# Nanobody designs against a Lachnospiraceae acyl carrier-related protein

The target was the peptide maturation system acyl carrier-related protein from Lachnospiraceae, or possibly one domain of it.

Target sequence: MEDNRTSIKKRLDDIFIEKMGYLVNRLTNDQRSKSLLSDSAGMQARDLLKLYMELENEFHIDFNPLVLDGNFDKYDCLLGYIVRKTGEKNVN

Starting nanobody, numbered sequentially along the chain: QVQLQESGGGLVQAGGSLRLSCAASGSIPSNHMDTWYRQAPGKQREWVATMISPTNIIYASSVEGRFTLSRDNAKNTVYLQMNSLKPEDTAVYYCNLITVSGEYWGQGTQVTVSS

Computed backbone of the complex, before any changes:
Amino acid sequence: MEDNRTSIKKRLDDIFIEKMGYLVNRLTNDQRSKSLLSDSAGMQARDLLKLYMELENEFHIDFNPLVLDGNFDKYDCLLGYIVRKTGEKNVN
Amino acid sequence: QVQLQESGGGLVQAGGSLRLSCAASGSIPSNHMDTWYRQAPGKQREWVATMISPTNIIYASSVEGRFTLSRDNAKNTVYLQMNSLKPEDTAVYYCNLITVSGEYWGQGTQVTVSS
Repeated sequence: MEDNRTSIKKRLDDIFIEKMGYLVNRLTNDQRSKSLLSDSAGMQARDLLKLYMELENEFHIDFNPLVLDGNFDKYDCLLGYIVRKTGEKNVN
Repeated sequence: QVQLQESGGGLVQAGGSLRLSCAASGSIPSNHMDTWYRQAPGKQREWVATMISPTNIIYASSVEGRFTLSRDNAKNTVYLQMNSLKPEDTAVYYCNLITVSGEYWGQGTQVTVSS
């Protein structure tokens, strides 16, 4: 059986690579815990907004940046958020 | 449309401070990010800082601890406080407003740091 987190991670990585042109599979563990906009990760701010739009379409969840408290520019936090919100939809 | 106007640039001695302003006018979308870039002569444009949200502000490693980004929502103005300035901070500084529907740039303001 496929782990739900593993399935979500693949879908997330596919959006980064295919929709954003960002090779997220090349990030180190350290880079995944830090901002995607950092010098080492090098994502542009416009790409982050586009990413949120793509994720809302794919996962049917809300990524309004003005209400998000600071961590969804980090890969690990983003993945954790998607897993949590998708799990909430399954309970209801 | 959004128009951006920078101000506050100038000549300052090393170790000094400047505060840059970026005033935005027009139809400003609620979902946007505010960014500063800089470009020194003969160099590529360099990212300086981005306000992702009021509580999530990310700085380039070269300026972290010395530069502070803030926003006055009533004035639609973003400020870049630059302390402990170095000659290598000399550049034209550009403010940039990024939305899902468009990207807007100011005309730039010159900052010159003398040794």

All structures and binding outcomes here were predicted from modeled interfaces, and none was measured.

## Serine 53 to aspartate

The short version for serine 53 to aspartate: much worse predicted binding. In CDR2, Ser53 had only grazed the target's Pro65 and Leu68, and with aspartate there the nanobody could not be placed reliably. A negative charge may have been unwelcome so near the target's Asp69. The starting design remained the parent sequence.

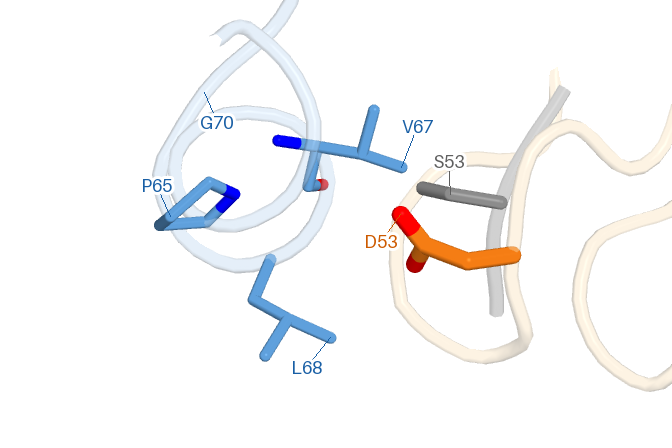
Serine 53 to aspartate near the target's Pro65 and Leu68, with the old side chain gray, the new one orange and target residues blue. These views use one predicted model apiece and draw its polar contacts as dashes; the text goes by what most predictions agree on, which may be fewer bonds.

## Methionine 33 to phenylalanine

Following the swap of methionine 33 to phenylalanine, the complex was predicted to be more stable. This CDR1 position lay against the target's helical residues Ala45, Leu48 and Leu49. Phenylalanine kept those contacts and also reached the target's Tyr52, although framework Trp47 lost touch with the target's Ser38. The broad, rigid ring probably covered this hydrophobic patch better than a flexible methionine. Phe33 was carried forward.

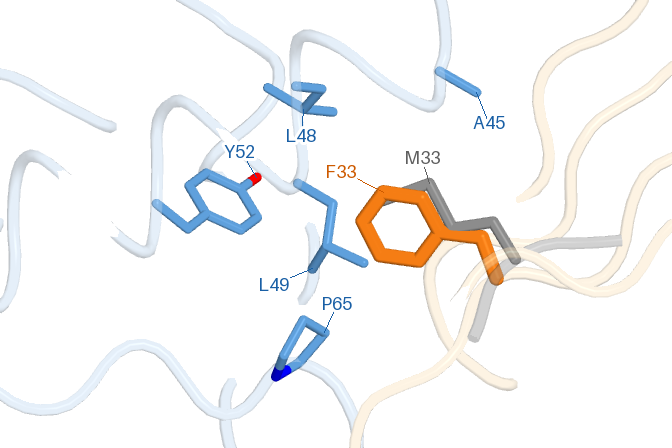
Methionine 33 to phenylalanine beside the target's Ala45, Leu48, Leu49 and Tyr52.

## Isoleucine 58 to valine

Relative to the parent sequence, isoleucine 58 to valine strengthened the predicted interaction. Both side chains rested on the target's loop residues Ser35 and Leu37, so the local contacts did not explain the gain. Elsewhere in CDR2, Ser53 settled against the target's Leu68, which suggested that the shorter side chain let the loop seat slightly differently. Val58 was kept.

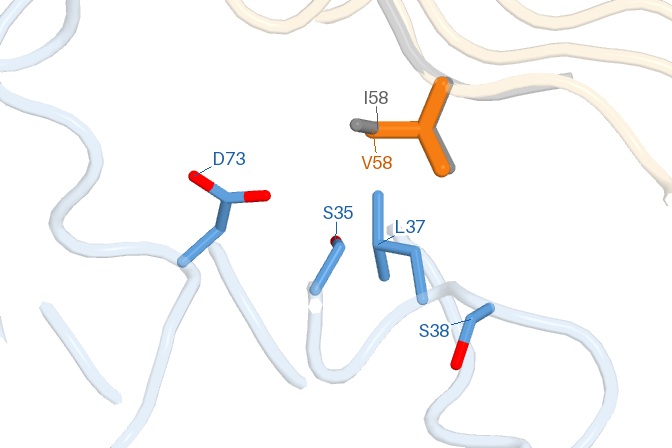
Isoleucine 58 to valine beside the target's Ser35 and Leu37.

## Serine 53 to isoleucine

Model output for serine 53 to isoleucine showed impaired binding. Ser53 by now lay against the target's Leu68 and Asp69 and hydrogen-bonded to the latter. Isoleucine touched Pro65, Leu66, Asp69 and Gly70 but could not make that bond, and the binder's Phe33 lost the target's Tyr52. A small hydroxyl seemed more useful here than added hydrophobic surface, and serine stayed.

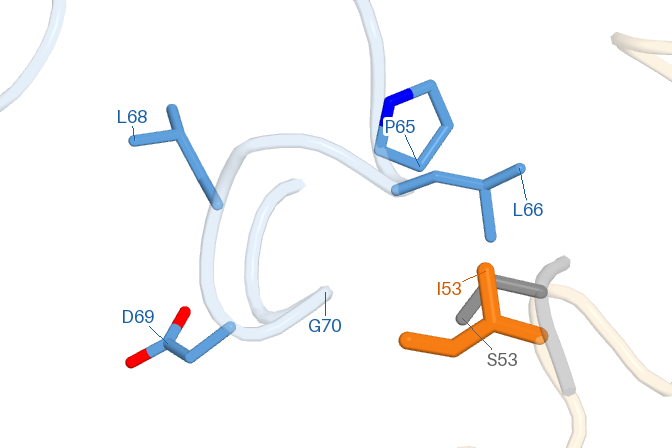
Serine 53 to isoleucine among the target's Pro65, Leu66, Leu68, Asp69 and Gly70.

## Valine 58 to glycine

For valine 58 to glycine, the short version was far weaker predicted binding. No dependable bound arrangement emerged. Glycine removed the side chain that had covered the target's Ser35 and Leu37, and may also have loosened the binder's backbone. Trimming this position seemed to help only while a branched hydrophobic group remained, so valine was retained.

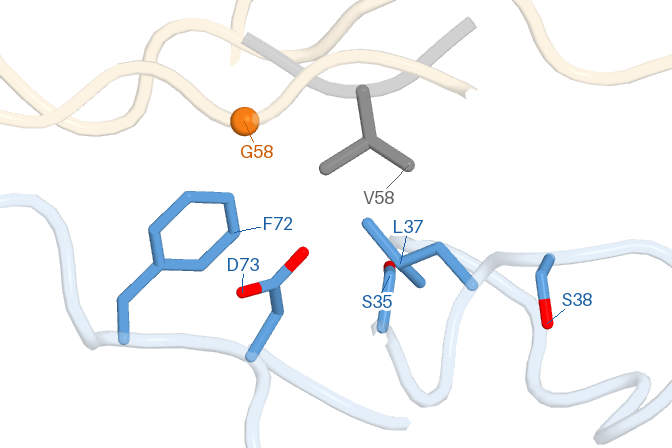
Valine 58 to glycine near the target's Ser35 and Leu37.

## Asparagine 56 to threonine and isoleucine 57 to lysine

After asparagine 56 to threonine and isoleucine 57 to lysine, the modeled complex was much less stable. Asn56 in CDR2 had hydrogen-bonded to the target's Asp73, whereas threonine only brushed Leu68, Asp69, Asn71 and Asp73. Neither residue at position 57 made lasting contact with the target. The lost bond was a plausible cause, but this design could not separate the swaps. Both were dropped.

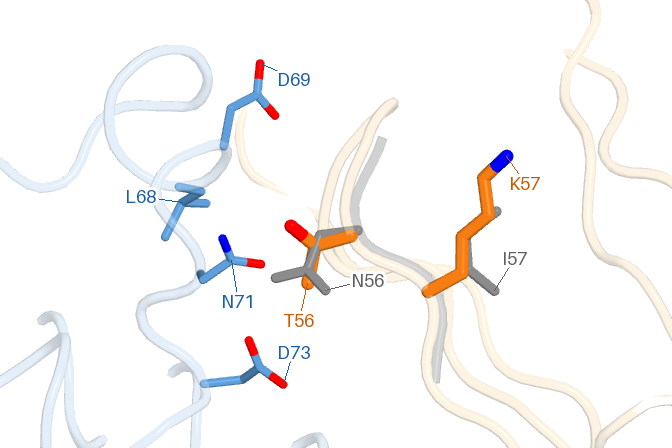
Asparagine 56 to threonine and isoleucine 57 to lysine, with the target's Leu68, Asp69, Asn71 and Asp73.

## Threonine 50 to tryptophan

Against the parent sequence, threonine 50 to tryptophan greatly weakened the predicted interaction. Thr50 in CDR2 had sat against the target's Leu37, and the tryptophan design had no convincing placement on the target. The bulky indole probably could not fit a space that suited threonine. The swap was discarded.

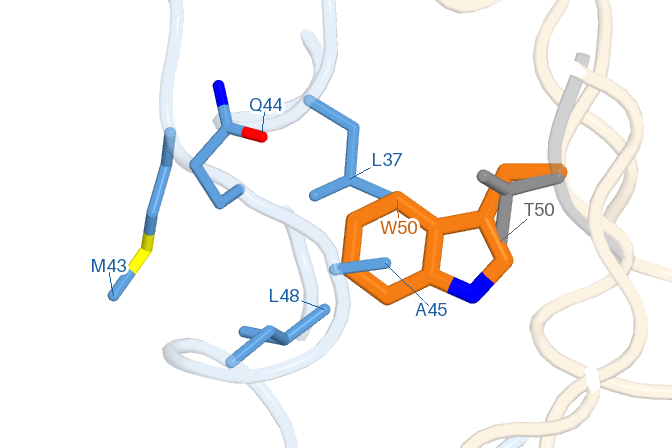
Threonine 50 to tryptophan, overlaid on the parent's bound position near the target's Leu37, Ala45 and Leu48.

## Asparagine 56 to lysine

The model indicated impaired binding for asparagine 56 to lysine. In place of asparagine's hydrogen bond to the target's Asp73, lysine formed a salt bridge with it and hydrogen-bonded to Asn71. It also brought its positive charge close to the target's Lys74. That repulsion, along with the cost of ordering a long side chain, may have outweighed the new bonds. Asn56 stayed.

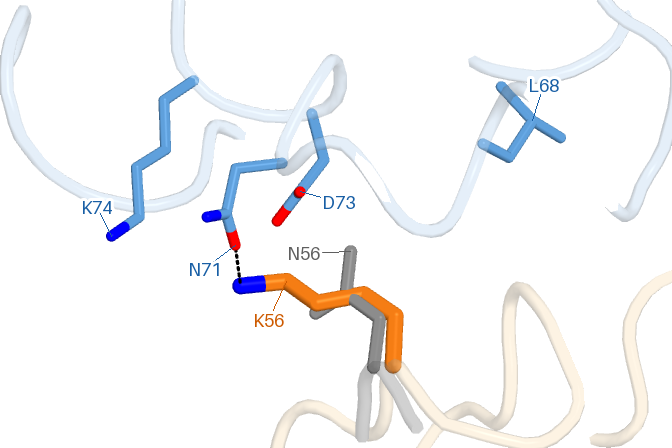
Asparagine 56 to lysine with the target's Asn71, Asp73 and Lys74.

## Threonine 55 to arginine

In short, threonine 55 to arginine was predicted to bind better. Thr55 in CDR2 had hydrogen-bonded to the target's Asp69. Arginine bonded to that residue through its own backbone and also lay against it, while the binder's Ser53 gained hydrogen bonds to the backbone of Leu68 and Asp69. A positive side chain plausibly suited this acidic spot and helped the loop settle. Arg55 joined the parent sequence.

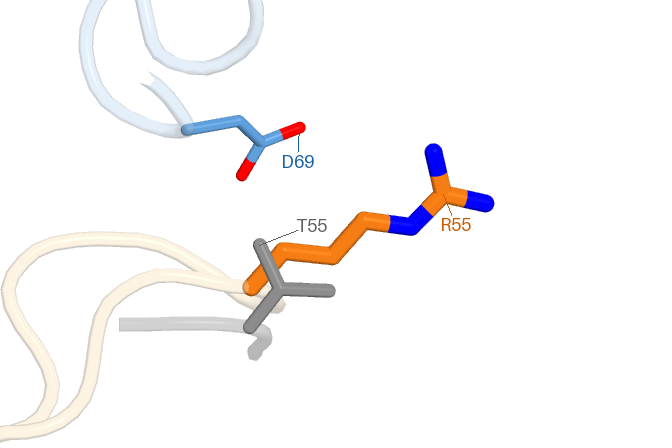
Threonine 55 to arginine beside the target's Asp69.

## Threonine 50 to asparagine

Following threonine 50 to asparagine, the predicted stability of the complex fell sharply. Asparagine still touched the target's Leu37, but the binder's Ser53 lost its bond to the Asp69 backbone, and Glu103 in CDR3 no longer rested against the target's Arg46. An amide was probably a poor substitute for threonine's compact, partly nonpolar shape next to a leucine. Since this modest swap fared badly too, bulk alone seemed not to be the issue at this position. Thr50 was retained.

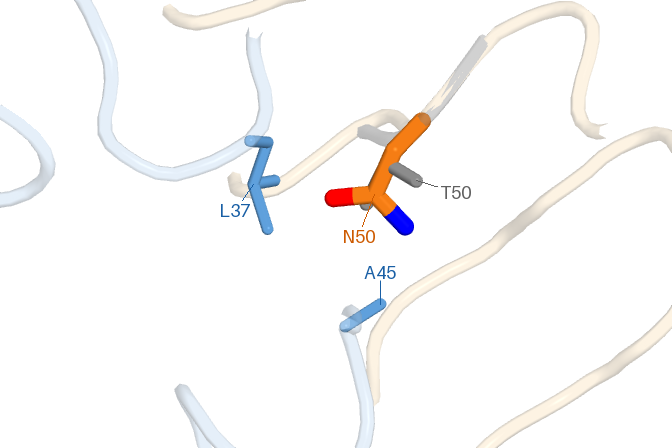
Threonine 50 to asparagine near the target's Leu37 and Ala45.

## Asparagine 31 to tyrosine and isoleucine 52 to tyrosine

Compared with the parent sequence, asparagine 31 to tyrosine plus isoleucine 52 to tyrosine made the predicted interaction far weaker. The bound geometry could not be established. Asn31 in CDR1 had only skimmed the target, whereas Ile52 in CDR2 had nestled among the target's Leu37, Leu48, Leu68 and Asp73. Crowding there was a reasonable suspicion, though neither tyrosine was tested alone. Neither was kept.

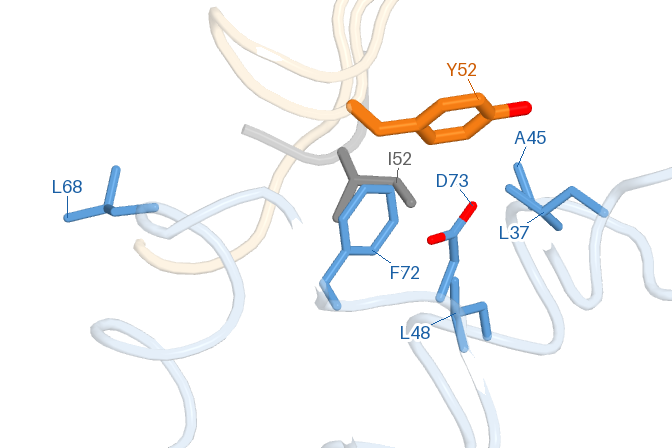
The binder's isoleucine 52 to tyrosine among the target's Leu37, Leu48, Leu68 and Asp73.

## Asparagine 56 to threonine

Model output for asparagine 56 to threonine, this time alone, showed severely impaired binding. In the current parent, Asn56 hydrogen-bonded to the target's Asp73 and to the backbone of Leu68 and Gly70, and it touched Asp69. Threonine kept only the Leu68 bond, and the binder's Ser53 lost its bond to the Asp69 backbone. Threonine apparently lacked the amide's reach, which could also account for the earlier result with Lys57. The parent sequence was unchanged.

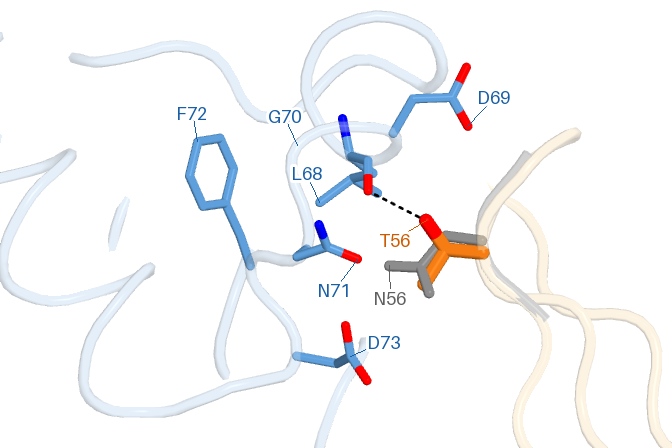
Asparagine 56 to threonine beside the target's Leu68, Asp69, Gly70 and Asp73.

## Asparagine 56 to valine and threonine 99 to methionine

The short version for asparagine 56 to valine with threonine 99 to methionine: much poorer predicted binding. Valine touched the target's Asp69 but made none of asparagine's hydrogen bonds, and the binder's Ser53 lost its bonds to the backbone of Leu68 and Asp69. Position 99 in CDR3 only grazed the target's Leu49, before and after. The contacts pointed toward valine, without excluding a role for methionine. Both swaps were set aside.

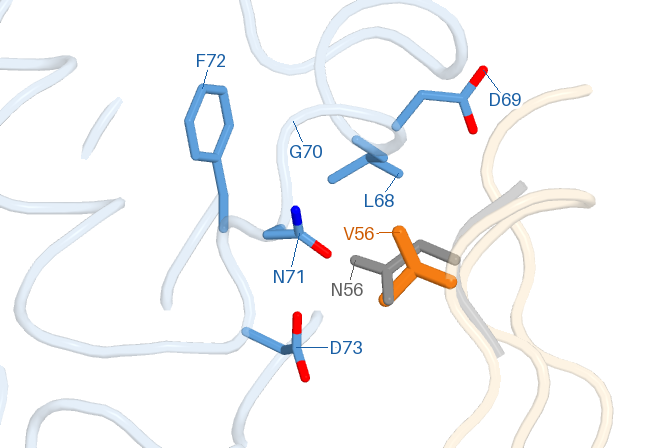
Asparagine 56 to valine beside the target's Leu68, Asp69, Gly70 and Asp73.

## Serine 30 to arginine and valine 100 to proline

With serine 30 to arginine and valine 100 to proline, the complex was predicted to be more stable. In CDR1, Arg30 lay against the target's Pro65, which serine had only brushed, and the binder's Ser53 also gained contact with Pro65. In CDR3, Pro100 kept valine's contact with the target's Met53 but gave up Leu49. Better coverage of Pro65 or a stiffer CDR3 could have helped, and neither swap could be credited alone. Both were carried forward.

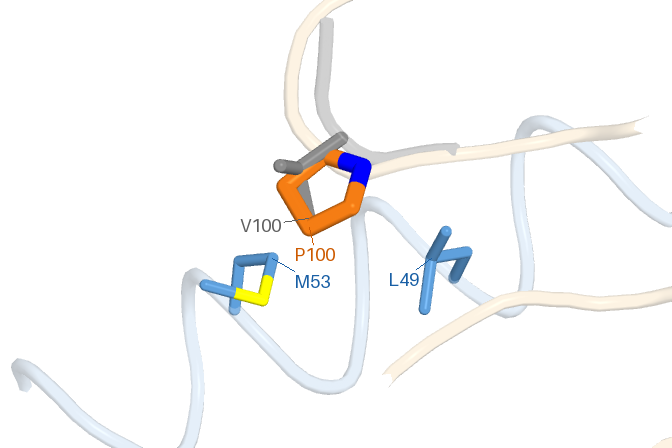
Valine 100 to proline beside the target's Leu49 and Met53.

## Threonine 50 to tyrosine and glutamate 103 to tyrosine

Relative to the parent sequence, threonine 50 to tyrosine with glutamate 103 to tyrosine left the predicted interaction much weaker. The model found no trustworthy complex. One swap put a large ring where Thr50 had met the target's Leu37, and the other removed Glu103's salt bridge to the target's Arg46. Given the earlier results at position 50, the value of that salt bridge remained uncertain. Neither swap was adopted.

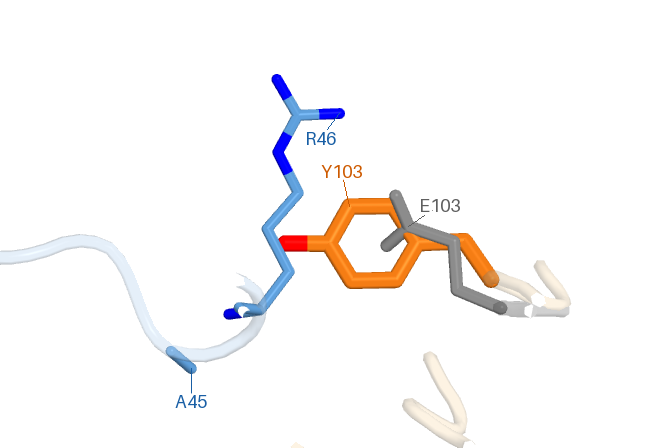
Glutamate 103 to tyrosine, overlaid on the parent's bound position near the target's Ala45 and Arg46.

## Threonine 50 to isoleucine and serine 53 to glutamate

The model reported heavily impaired binding for threonine 50 to isoleucine with serine 53 to glutamate. The nanobody's position on the target became uncertain. Isoleucine added bulk beside the target's Leu37, while glutamate replaced the hydroxyl at a position bonded to Leu68 and Asp69 with an acid. Both positions had already been sensitive to single swaps, so either could have been responsible. The parent sequence stood.

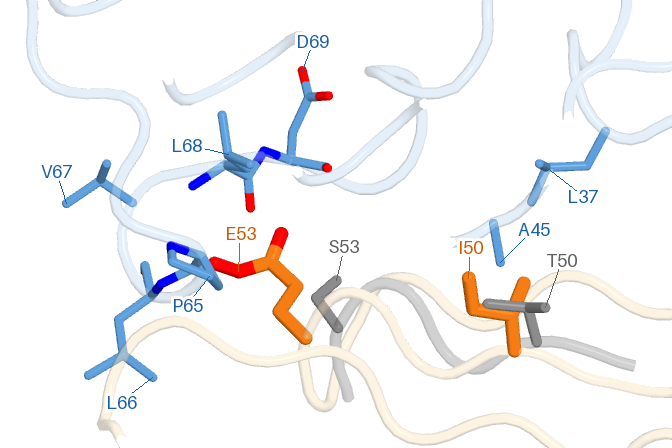
Threonine 50 to isoleucine and serine 53 to glutamate, with the target's Leu37, Pro65, Leu68 and Asp69.

## Phenylalanine 33 to valine and isoleucine 98 to aspartate

In brief, phenylalanine 33 to valine with isoleucine 98 to aspartate was predicted to bind far worse. No credible docking remained. Phe33 had covered the target's Ala45, Leu48, Leu49 and Tyr52, and Ile98 in CDR3 had touched Ala45, Arg46 and Leu49. Together the swaps shrank the hydrophobic cover of this helix and introduced a charge, which nearby Arg46 apparently could not make worthwhile. Their separate effects were unknown, and both were dropped.

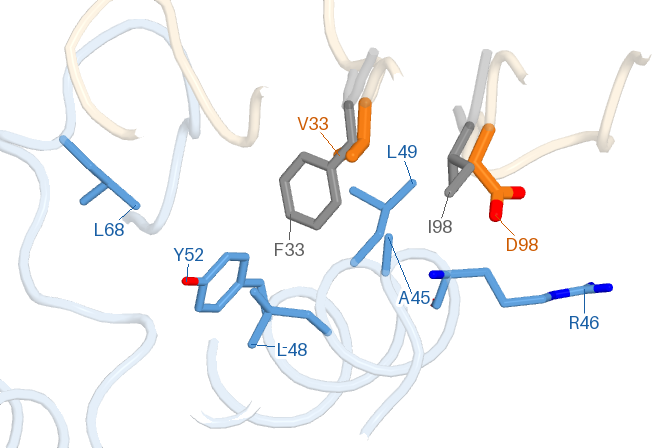
Phenylalanine 33 to valine and isoleucine 98 to aspartate, with the target's Ala45, Arg46, Leu48, Leu49 and Tyr52.

## Asparagine 56 to methionine

Following asparagine 56 to methionine, the modeled complex was far less stable. Methionine spread across the target's Leu68, Gly70, Asn71, Phe72 and Asp73, but without asparagine's hydrogen bonds to Asp73 and the Leu68 backbone. Although the binder's Pro100 gained the target's Leu49, Arg30 lost Pro65, and Ile52 and Ser53 lost Leu68. Wider contact seemed no substitute for well-placed polar bonds, and Asn56 was retained.

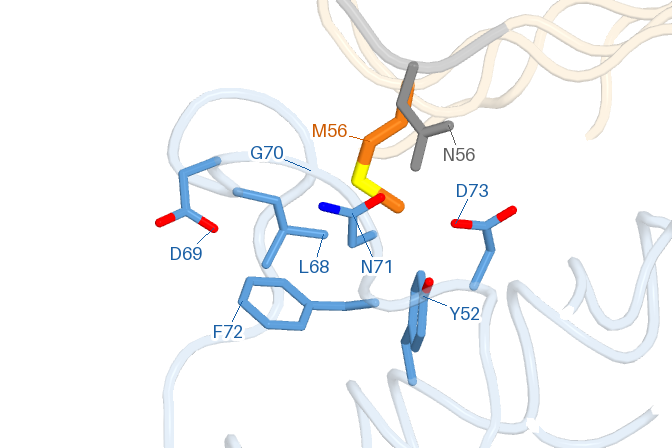
Asparagine 56 to methionine along the target's Leu68, Gly70, Asn71, Phe72 and Asp73.

## Phenylalanine 33 to leucine

Against the parent sequence, phenylalanine 33 to leucine weakened the predicted interaction. Leucine kept contact with the target's Ala45 and Leu49 but fell short of Leu48 and Tyr52, and the binder's Ser53 lost the target's Pro65. As with the original methionine, hydrophobicity without the ring's breadth seemed less effective. Phe33 stayed.

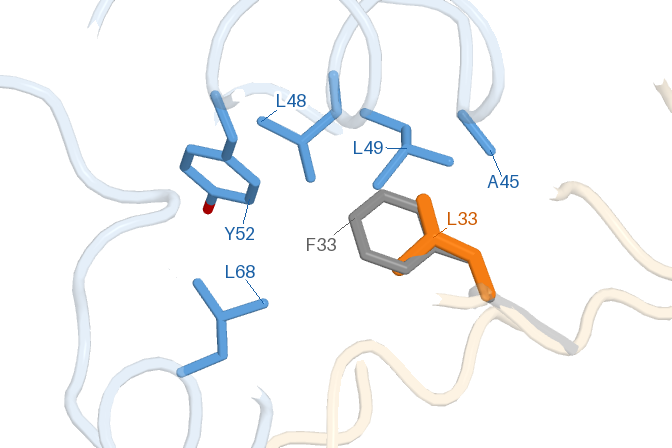
Phenylalanine 33 to leucine beside the target's Ala45, Leu48, Leu49 and Tyr52.

## What the predictions favored against this target

The best design combined serine 30 to arginine, methionine 33 to phenylalanine, threonine 55 to arginine, isoleucine 58 to valine and valine 100 to proline. It was predicted to bind far better than the starting nanobody, with a confidently modeled interface.

Final sequence: QVQLQESGGGLVQAGGSLRLSCAASGSIPRNHFDTWYRQAPGKQREWVATMISPRNIVYASSVEGRFTLSRDNAKNTVYLQMNSLKPEDTAVYYCNLITPSGEYWGQGTQVTVSS

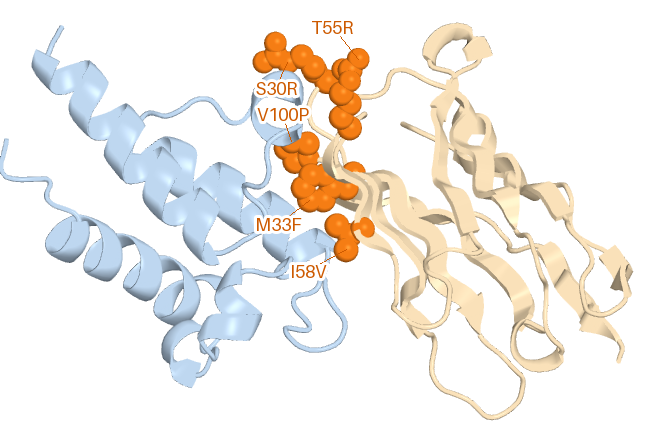
The final complex, with the target pale blue, the binder pale orange and side chains that differ from the start shown as orange spheres.

On the target's helix from Ala45 to Met53, the predictions favored broad hydrophobic cover, with phenylalanine at binder position 33 preferred over methionine or leucine. Ile98 and Pro100 extended that cover, and Glu103 paired with the target's Arg46. Arg30 met the target's Pro65, though its benefit was seen only together with Pro100.

Around the target's Leu37, they favored compact side chains: threonine at 50 and valine at 58, with Ile52 reaching across to Leu48 and Leu68. Framework Trp47 also touched Leu37, and Ser61 hydrogen-bonded to the target's Asp39, but neither was varied.

Along the target's Leu68 to Asp73, they favored precise polar contacts. That meant a small hydroxyl at 53, an asparagine amide at 56 and an arginine at 55, which formed a salt bridge with Asp69 in the final model.

The predictions argued against acidic or bulky hydrophobic residues at 53, glycine at 58, and every replacement tried for Thr50 or Asn56, including a lysine that came close to the target's Lys74. Added contact did not pay when it cost the hydrogen bonds of Ser53 or Asn56.